# Recognition of a mycobacterial STAS domain by a helical minibinder

The target was a STAS domain-containing protein from Mycobacteriaceae, and the sequence used may represent one domain of it. The starting design was a 78-residue minibinder. All structures and binding outcomes described here were predicted computationally, and none was measured.

Target sequence: MSSARYSVTTEAHADYIVLTLAGVIDMASAPHVADEVGAALRNRPPLLIFDLSAVTFLATTGMSILIEAHRRCHELSLDCRVVAHGRVTLRPMQQLGIDHMFHLYDSIELAVSDRGDPTET

Starting binder: MAEEEYDRLWEEMMRDMRRFVRRMRRLFRILIEAGASDEEIRRVKDILMRRHDREQMRYAERFRRIEEEEERRRRRRQ

This is the structural model for those sequences.
Amino acid sequence: MSSARYSVTTEAHADYIVLTLAGVIDMASAPHVADEVGAALRNRPPLLIFDLSAVTFLATTGMSILIEAHRRCHELSLDCRVVAHGRVTLRPMQQLGIDHMFHLYDSIELAVSDRGDPTET
Amino acid sequence: MAEEEYDRLWEEMMRDMRRFVRRMRRLFRILIEAGASDEEIRRVKDILMRRHDREQMRYAERFRRIEEEEERRRRRRQ
Repeated sequence: MSSARYSVTTEAHADYIVLTLAGVIDMASAPHVADEVGAALRNRPPLLIFDLSAVTFLATTGMSILIEAHRRCHELSLDCRVVAHGRVTLRPMQQLGIDHMFHLYDSIELAVSDRGDPTET
Repeated sequence: MAEEEYDRLWEEMMRDMRRFVRRMRRLFRILIEAGASDEEIRRVKDILMRRHDREQMRYAERFRRIEEEEERRRRRRQ
């Protein structure tokens, strides 16, 4: 562990919150990620976005956190969007068959600009 | 080639993940049908996830090794 292995950055906007994850998202980082999700949801933003573009490894625990966050957003009638691309994040989600659970976007710009058309159904 | 080794390793890890998810789904169905409380189910999940996570970190280390060897090869070719 020669440097920080992960980061979670919260950026609050008027109508949405972005949680940017970077590095290795696993059992060691999961408590911090879960805490930041909880903090973001206390504000009840109409839209919560996970930006996974800088993630280098997404363990099953990391995927579990995203699933739980999506479930909590659904219960609160909040929109949850995920920015994921490439073989580190999107490909594993597709291979596990959980990609269709999420509103997935290639970029943060697309995730912010979508007109709110839900694709979960 | 390192790319082929990476892909093979990734497929191996994904097979393990799918197996784990399938087993967890089956177990939780059984626990729910048996009347297990939410807390009991959560405790079982935490135990199994902790064990599974250790196995996944071994994959993360193997991916790191592959990437480090590719870095060394690129440097030697300069």

The target site combined helices and loops. The helices supplied Thr60, Thr61, Met63, Ser64, Arg91, Pro92, Gln95 and Leu96, and the loops supplied Arg5, Val24, Asp26, Met27, Phe57, Ala59 and Arg87. Mutations were made in the binder, and each design was built on and compared with the running best. At first this was the starting binder, which could not be placed reliably on the target.

## 1. Y6D and R18F

For the binder carrying Y6D and R18F, predicted association was disfavored relative to the running best. Both mutations lay in helix 1, where one replaced an aromatic ring with a carboxylate and the other replaced a positive charge with a ring. The binding orientation remained uncertain, and their effects could not be separated.

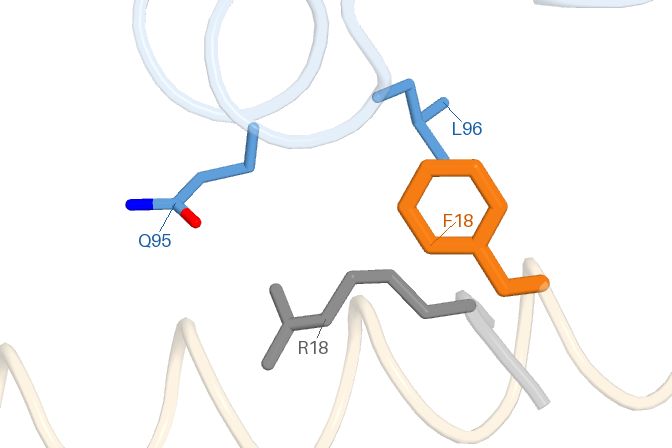
R18F near target Gln95 and Leu96, with the old side chain in gray, the new one in orange and target residues in blue. In every panel, a dashed line is a polar contact in that particular model; some don't hold up in repeat predictions, and the text doesn't count them.

## 2. D7Q and E11N

The D7Q and E11N variant's modelled engagement with the target faded. Two acids in helix 1 became neutral amides. Less negative charge might suit an arginine-bearing site poorly, but no dependable contacts supported that inference.

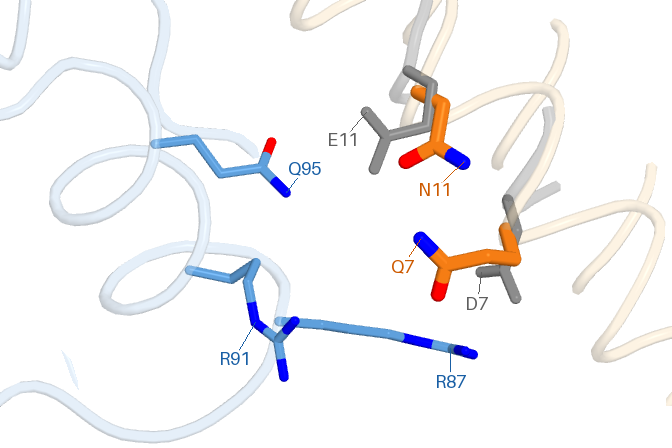
D7Q and E11N with target Arg87, Arg91 and Gln95.

## 3. E11I

E11I left predicted binding about the same. A branched hydrocarbon replaced an acid in helix 1 without settling the binder on the target. The charge at position 11 therefore seemed dispensable in this background.

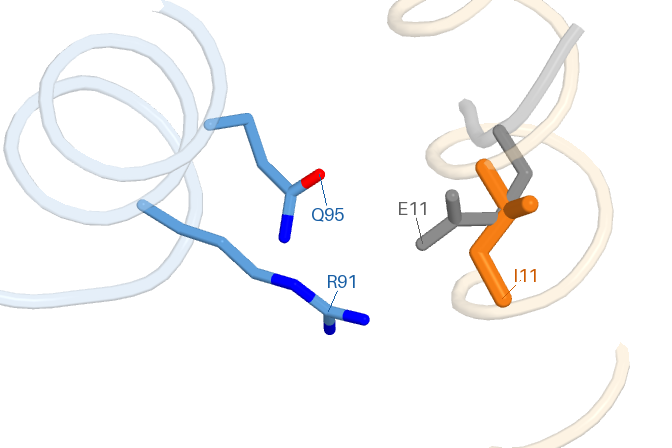
E11I with target Arg91 and Gln95.

## 4. R18P and A60S

With R18P and A60S, computed association was less favorable than in the running best. Proline lacks a backbone amide hydrogen and could have disrupted helix 1, while serine added polarity to helix 2. With the placement still unresolved, neither could be singled out.

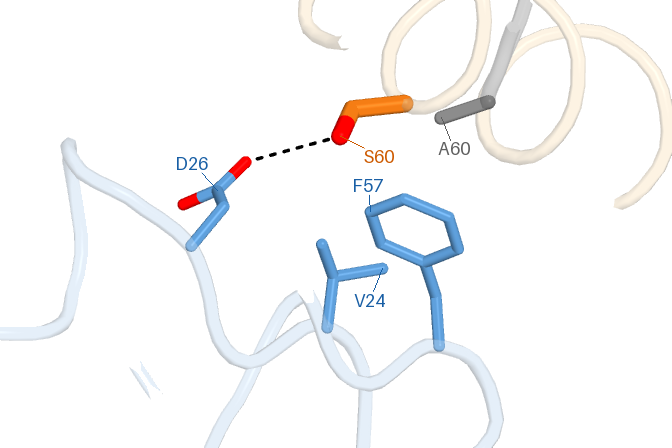
A60S with target Val24, Asp26 and Phe57.

## 5. F63P

The F63P variant was expected to engage the target less strongly. Helix 2 lost an aromatic side chain and acquired a residue that bends helices. Either effect could have mattered, although no reliable complex was available to show it.

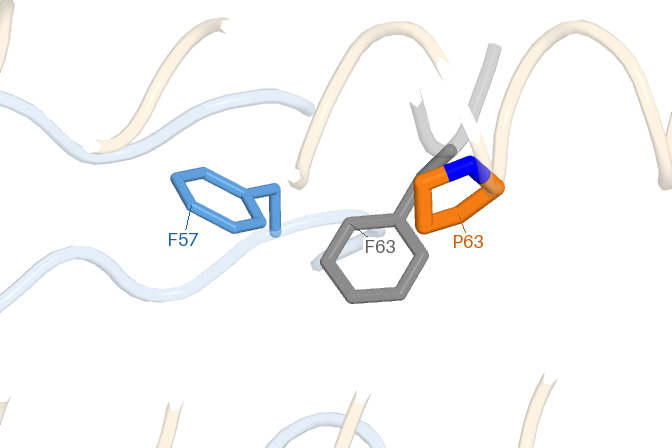
F63P with target Phe57.

## 6. M14I

The predicted consequence of M14I was essentially preserved binding. This helix 1 position stayed hydrophobic while gaining a branch near the backbone. The binder still lacked a defined orientation, so the result said little about fit.

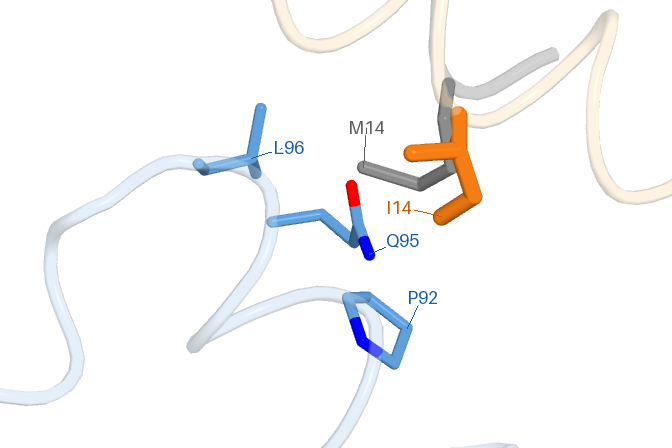
M14I with target Pro92, Gln95 and Leu96.

## 7. W10M and R64E

For the binder carrying W10M and R64E, modelled association was on par with the running best. A flexible chain replaced the bulky indole in helix 1, and a charge was reversed in helix 2. No dependable arrangement emerged, and opposing effects could not be excluded.

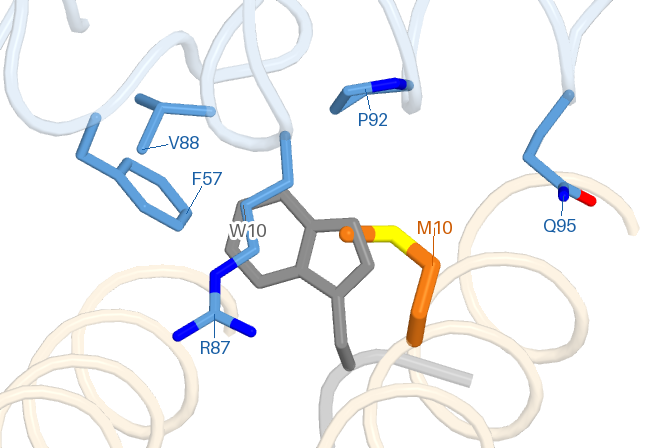
W10M with target Phe57, Arg87, Val88, Pro92 and Gln95.

## 8. M17L

The M17L variant's predicted engagement declined. Leucine kept this helix 1 position nonpolar but was shorter and less adaptable than methionine. Reach may have mattered, though the uncertain placement left this untested.

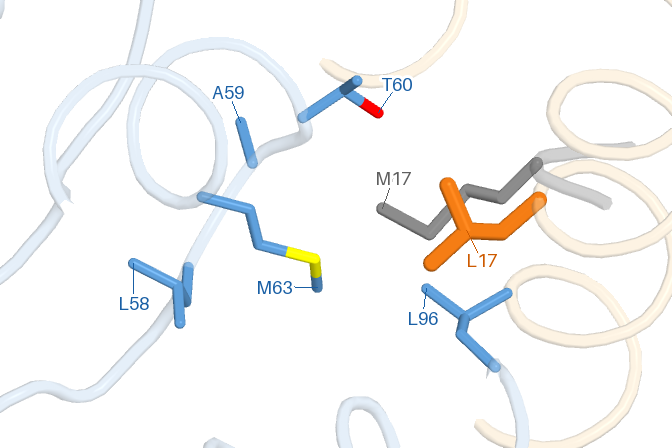
M17L with target Ala59, Thr60, Met63 and Leu96.

## 9. Q56N

Q56N weakened computed binding. The mutation kept the amide in helix 2 but drew it one methylene closer to the backbone, and asparagine is also a poorer helix former. No trustworthy contacts distinguished these explanations.

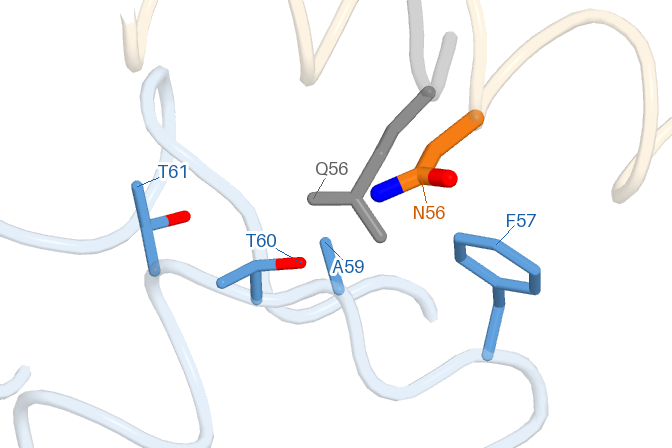
Q56N with target Phe57, Ala59, Thr60 and Thr61.

## 10. H52D

For the H52D binder, predicted association fell below that of the running best. An imidazole in helix 2, able to donate or accept hydrogen bonds, became a short, charged acceptor. The complex remained ill-defined, and the starting binder was still the running best.

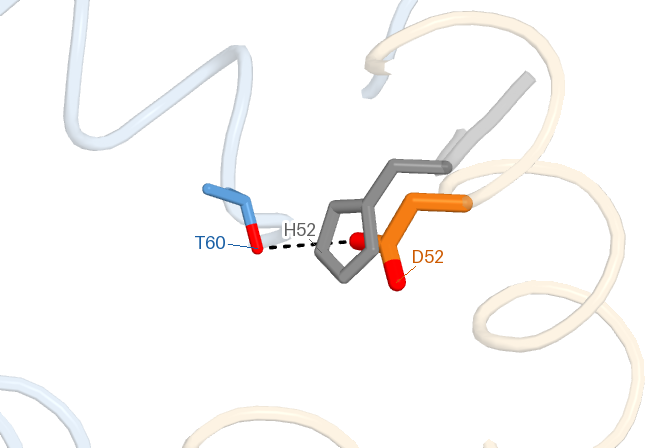
H52D with target Thr60.

## 11. W10F

The W10F variant's modelled engagement with the target intensified greatly. The binder now took up a well-defined position, with Phe10 of helix 1 resting against target Arg91, Pro92 and Gln95. Proline rings and the aliphatic stems of arginine and glutamine make good partners for an aromatic face.

Tryptophan may have been too bulky for this surface. Yet methionine, tried alongside R64E, had brought no gain, which suggested that a compact, flat ring mattered more than simply reducing size. W10F was carried forward.

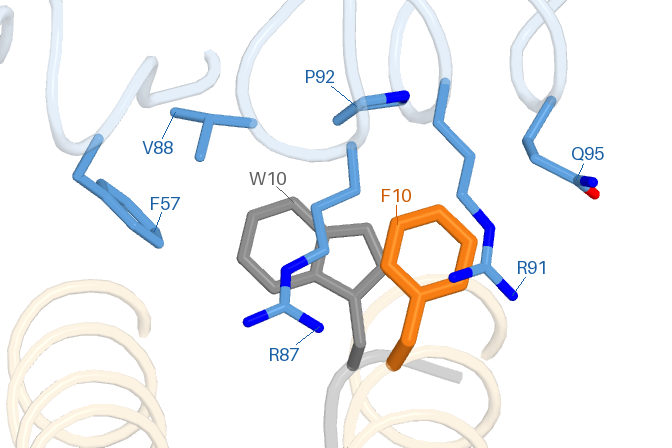
W10F with target Phe57, Arg87, Arg91, Pro92 and Gln95.

## 12. D7E

The predicted consequence of D7E was strengthened binding. Asp7 in helix 1 had already formed a salt bridge with target Arg91, and Glu7 maintained it. Elsewhere, binder Tyr59 came to lie against target Phe57. The extra methylene may have allowed a more comfortable ion pair, and glutamate also favors helices more than aspartate does. D7E joined W10F in the running best.

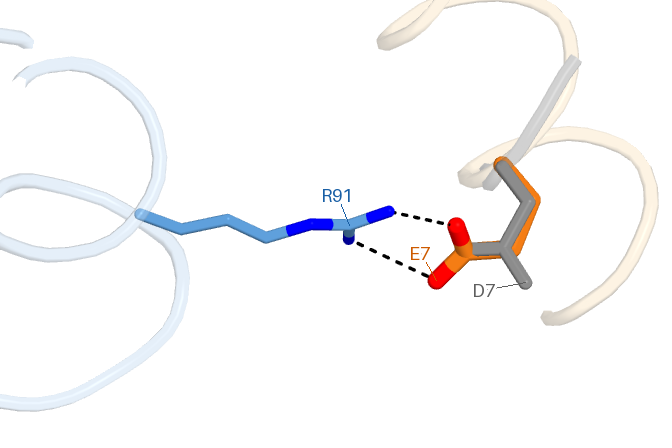
D7E with target Arg91.

## 13. V21F

For the binder carrying V21F, computed association was strongly disfavored. Val21 in helix 1 had made no persistent contact with the target, whereas Phe21 pressed against target Thr60 and Leu96. At the same time, binder Met17 lost its packing with target Thr60, and binder Gln56 lost its packing with target Phe57 and Ala59. The ring probably acted as a wedge, gaining contact at the expense of a better fit along both helices.

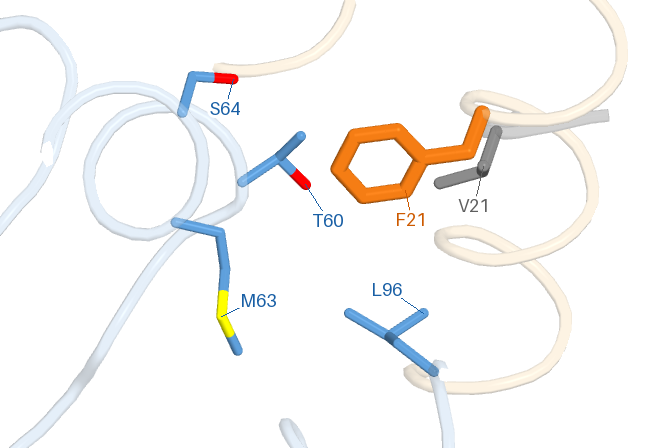
V21F with target Thr60, Met63, Ser64 and Leu96.

## 14. D46E

The D46E variant's predicted engagement remained about steady, and the mutation was not retained. Both acids at this helix 2 position only grazed target Met27. A methionine offers a carboxylate no charged partner, so extra reach apparently had little to achieve.

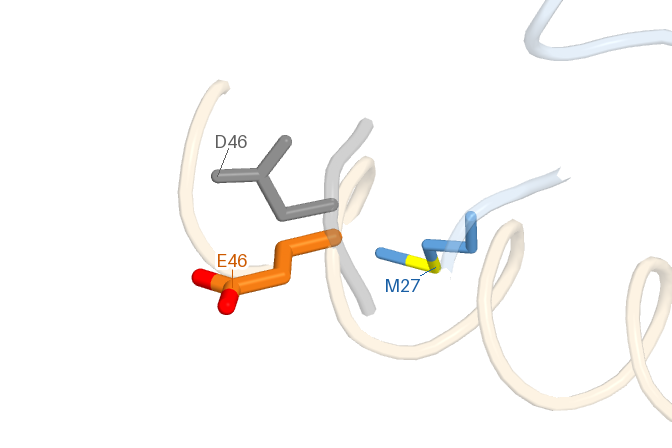
D46E with target Met27.

## 15. M49F

M49F reduced modelled binding. Met49 in helix 2 had packed against target Met27 and Thr60, but Phe49 merely brushed these residues, along with Thr61 and Ser64. Binder Met17 also lost its packing with target Thr60. The rigid ring seemed unable to follow a contour that the flexible methionine had fitted.

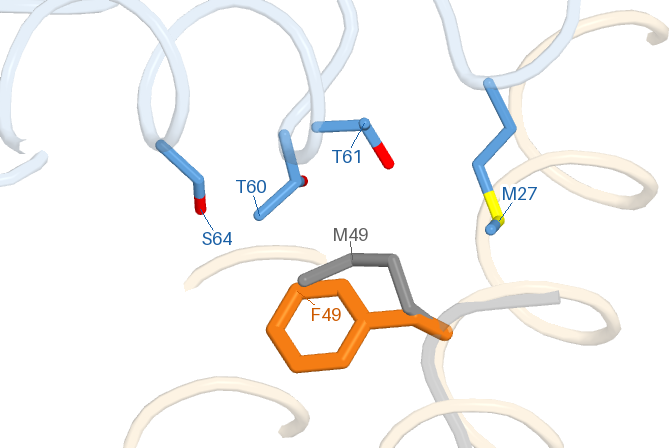
M49F with target Met27, Thr60, Thr61 and Ser64.

## 16. K45L

With K45L, predicted association was less favorable than in the running best. Neither residue at this helix 2 position held a lasting contact with the target, so the contacts did not explain the loss. Removing the charge may have affected the binder itself.

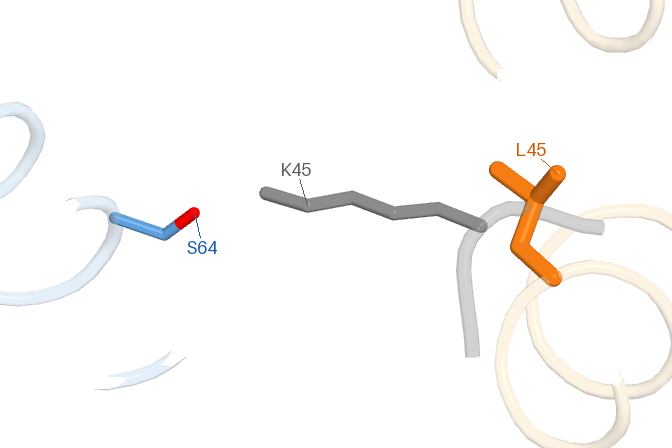
K45L with target Ser64.

## 17. E11Q and A60L

The E11Q and A60L variant's computed engagement increased. In helix 1, Glu11 had lacked a steady target partner, while Gln11 lightly touched target Arg91 and Gln95. In helix 2, Ala60 had packed against target Phe57, and the larger Leu60 reached both Phe57 and Val24.

Other contacts shifted. Binder Glu3 took over from binder Glu70 in a salt bridge with target Arg87, binder Met57 left target Val24, and binder Tyr59 left target Phe57. Fuller coverage of the hydrophobic loop surface by leucine was a plausible benefit, but neither mutation was tested alone. Both were kept.

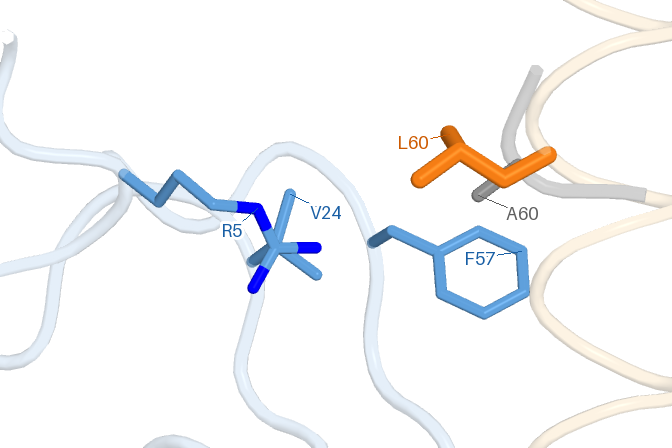
A60L with target Arg5, Val24 and Phe57.

## The final design

The best design overall carried D7E, W10F, E11Q and A60L. Its predicted binding was far better than that of the starting binder, and its interface was modelled with confidence.

Final binder: MAEEEYERLFQEMMRDMRRFVRRMRRLFRILIEAGASDEEIRRVKDILMRRHDREQMRYLERFRRIEEEEERRRRRRQ

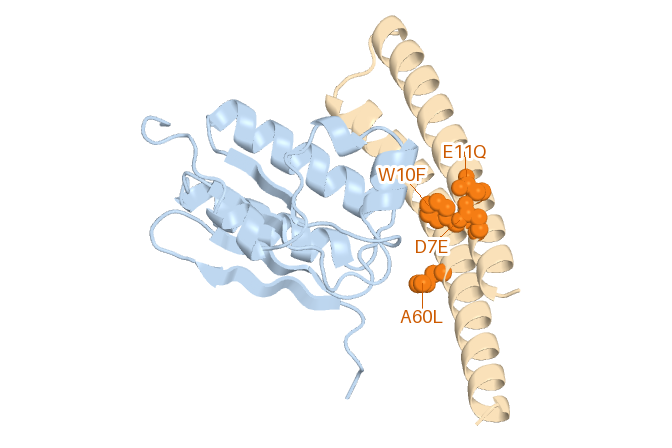
The final complex, with the target in pale blue, the binder in pale orange and side chains that differ from the start as orange spheres.

## What the predictions favored

On helix 1, the predictions most clearly favored a compact aromatic ring at binder position 10, against target Arg91, Pro92 and Gln95. Acids complemented the nearby target arginines: binder Glu7, preferred over aspartate, paired with Arg91, and binder Glu3 paired with Arg87, against which binder Tyr6 also packed. Flexible hydrophobic chains continued this face, with binder Met14 on target Pro92, Gln95 and Leu96, and binder Met17 on target Thr60, Met63 and Leu96.

Target Phe57 was a hub for nonpolar packing, met by binder Met13, Met57, Leu60 and Phe63. Target Thr60 called for polar partners as well, forming hydrogen bonds with binder His52 and Gln56, the latter also reaching its backbone. In keeping with these roles, M17L, H52D, Q56N and F63P had all lowered predicted binding, although they were tried before the complex was well defined. Target Met27 was covered by binder Met49, Arg50 and Asp53. Asp53 hydrogen-bonded to its backbone but lay close to the like charge of target Asp26, a possible liability that went untested.

The predictions favored keeping binder position 21 small, position 49 flexible and position 45 as lysine. They argued against prolines within the helices and against added aromatic bulk near target Thr60, where new rings displaced existing packing.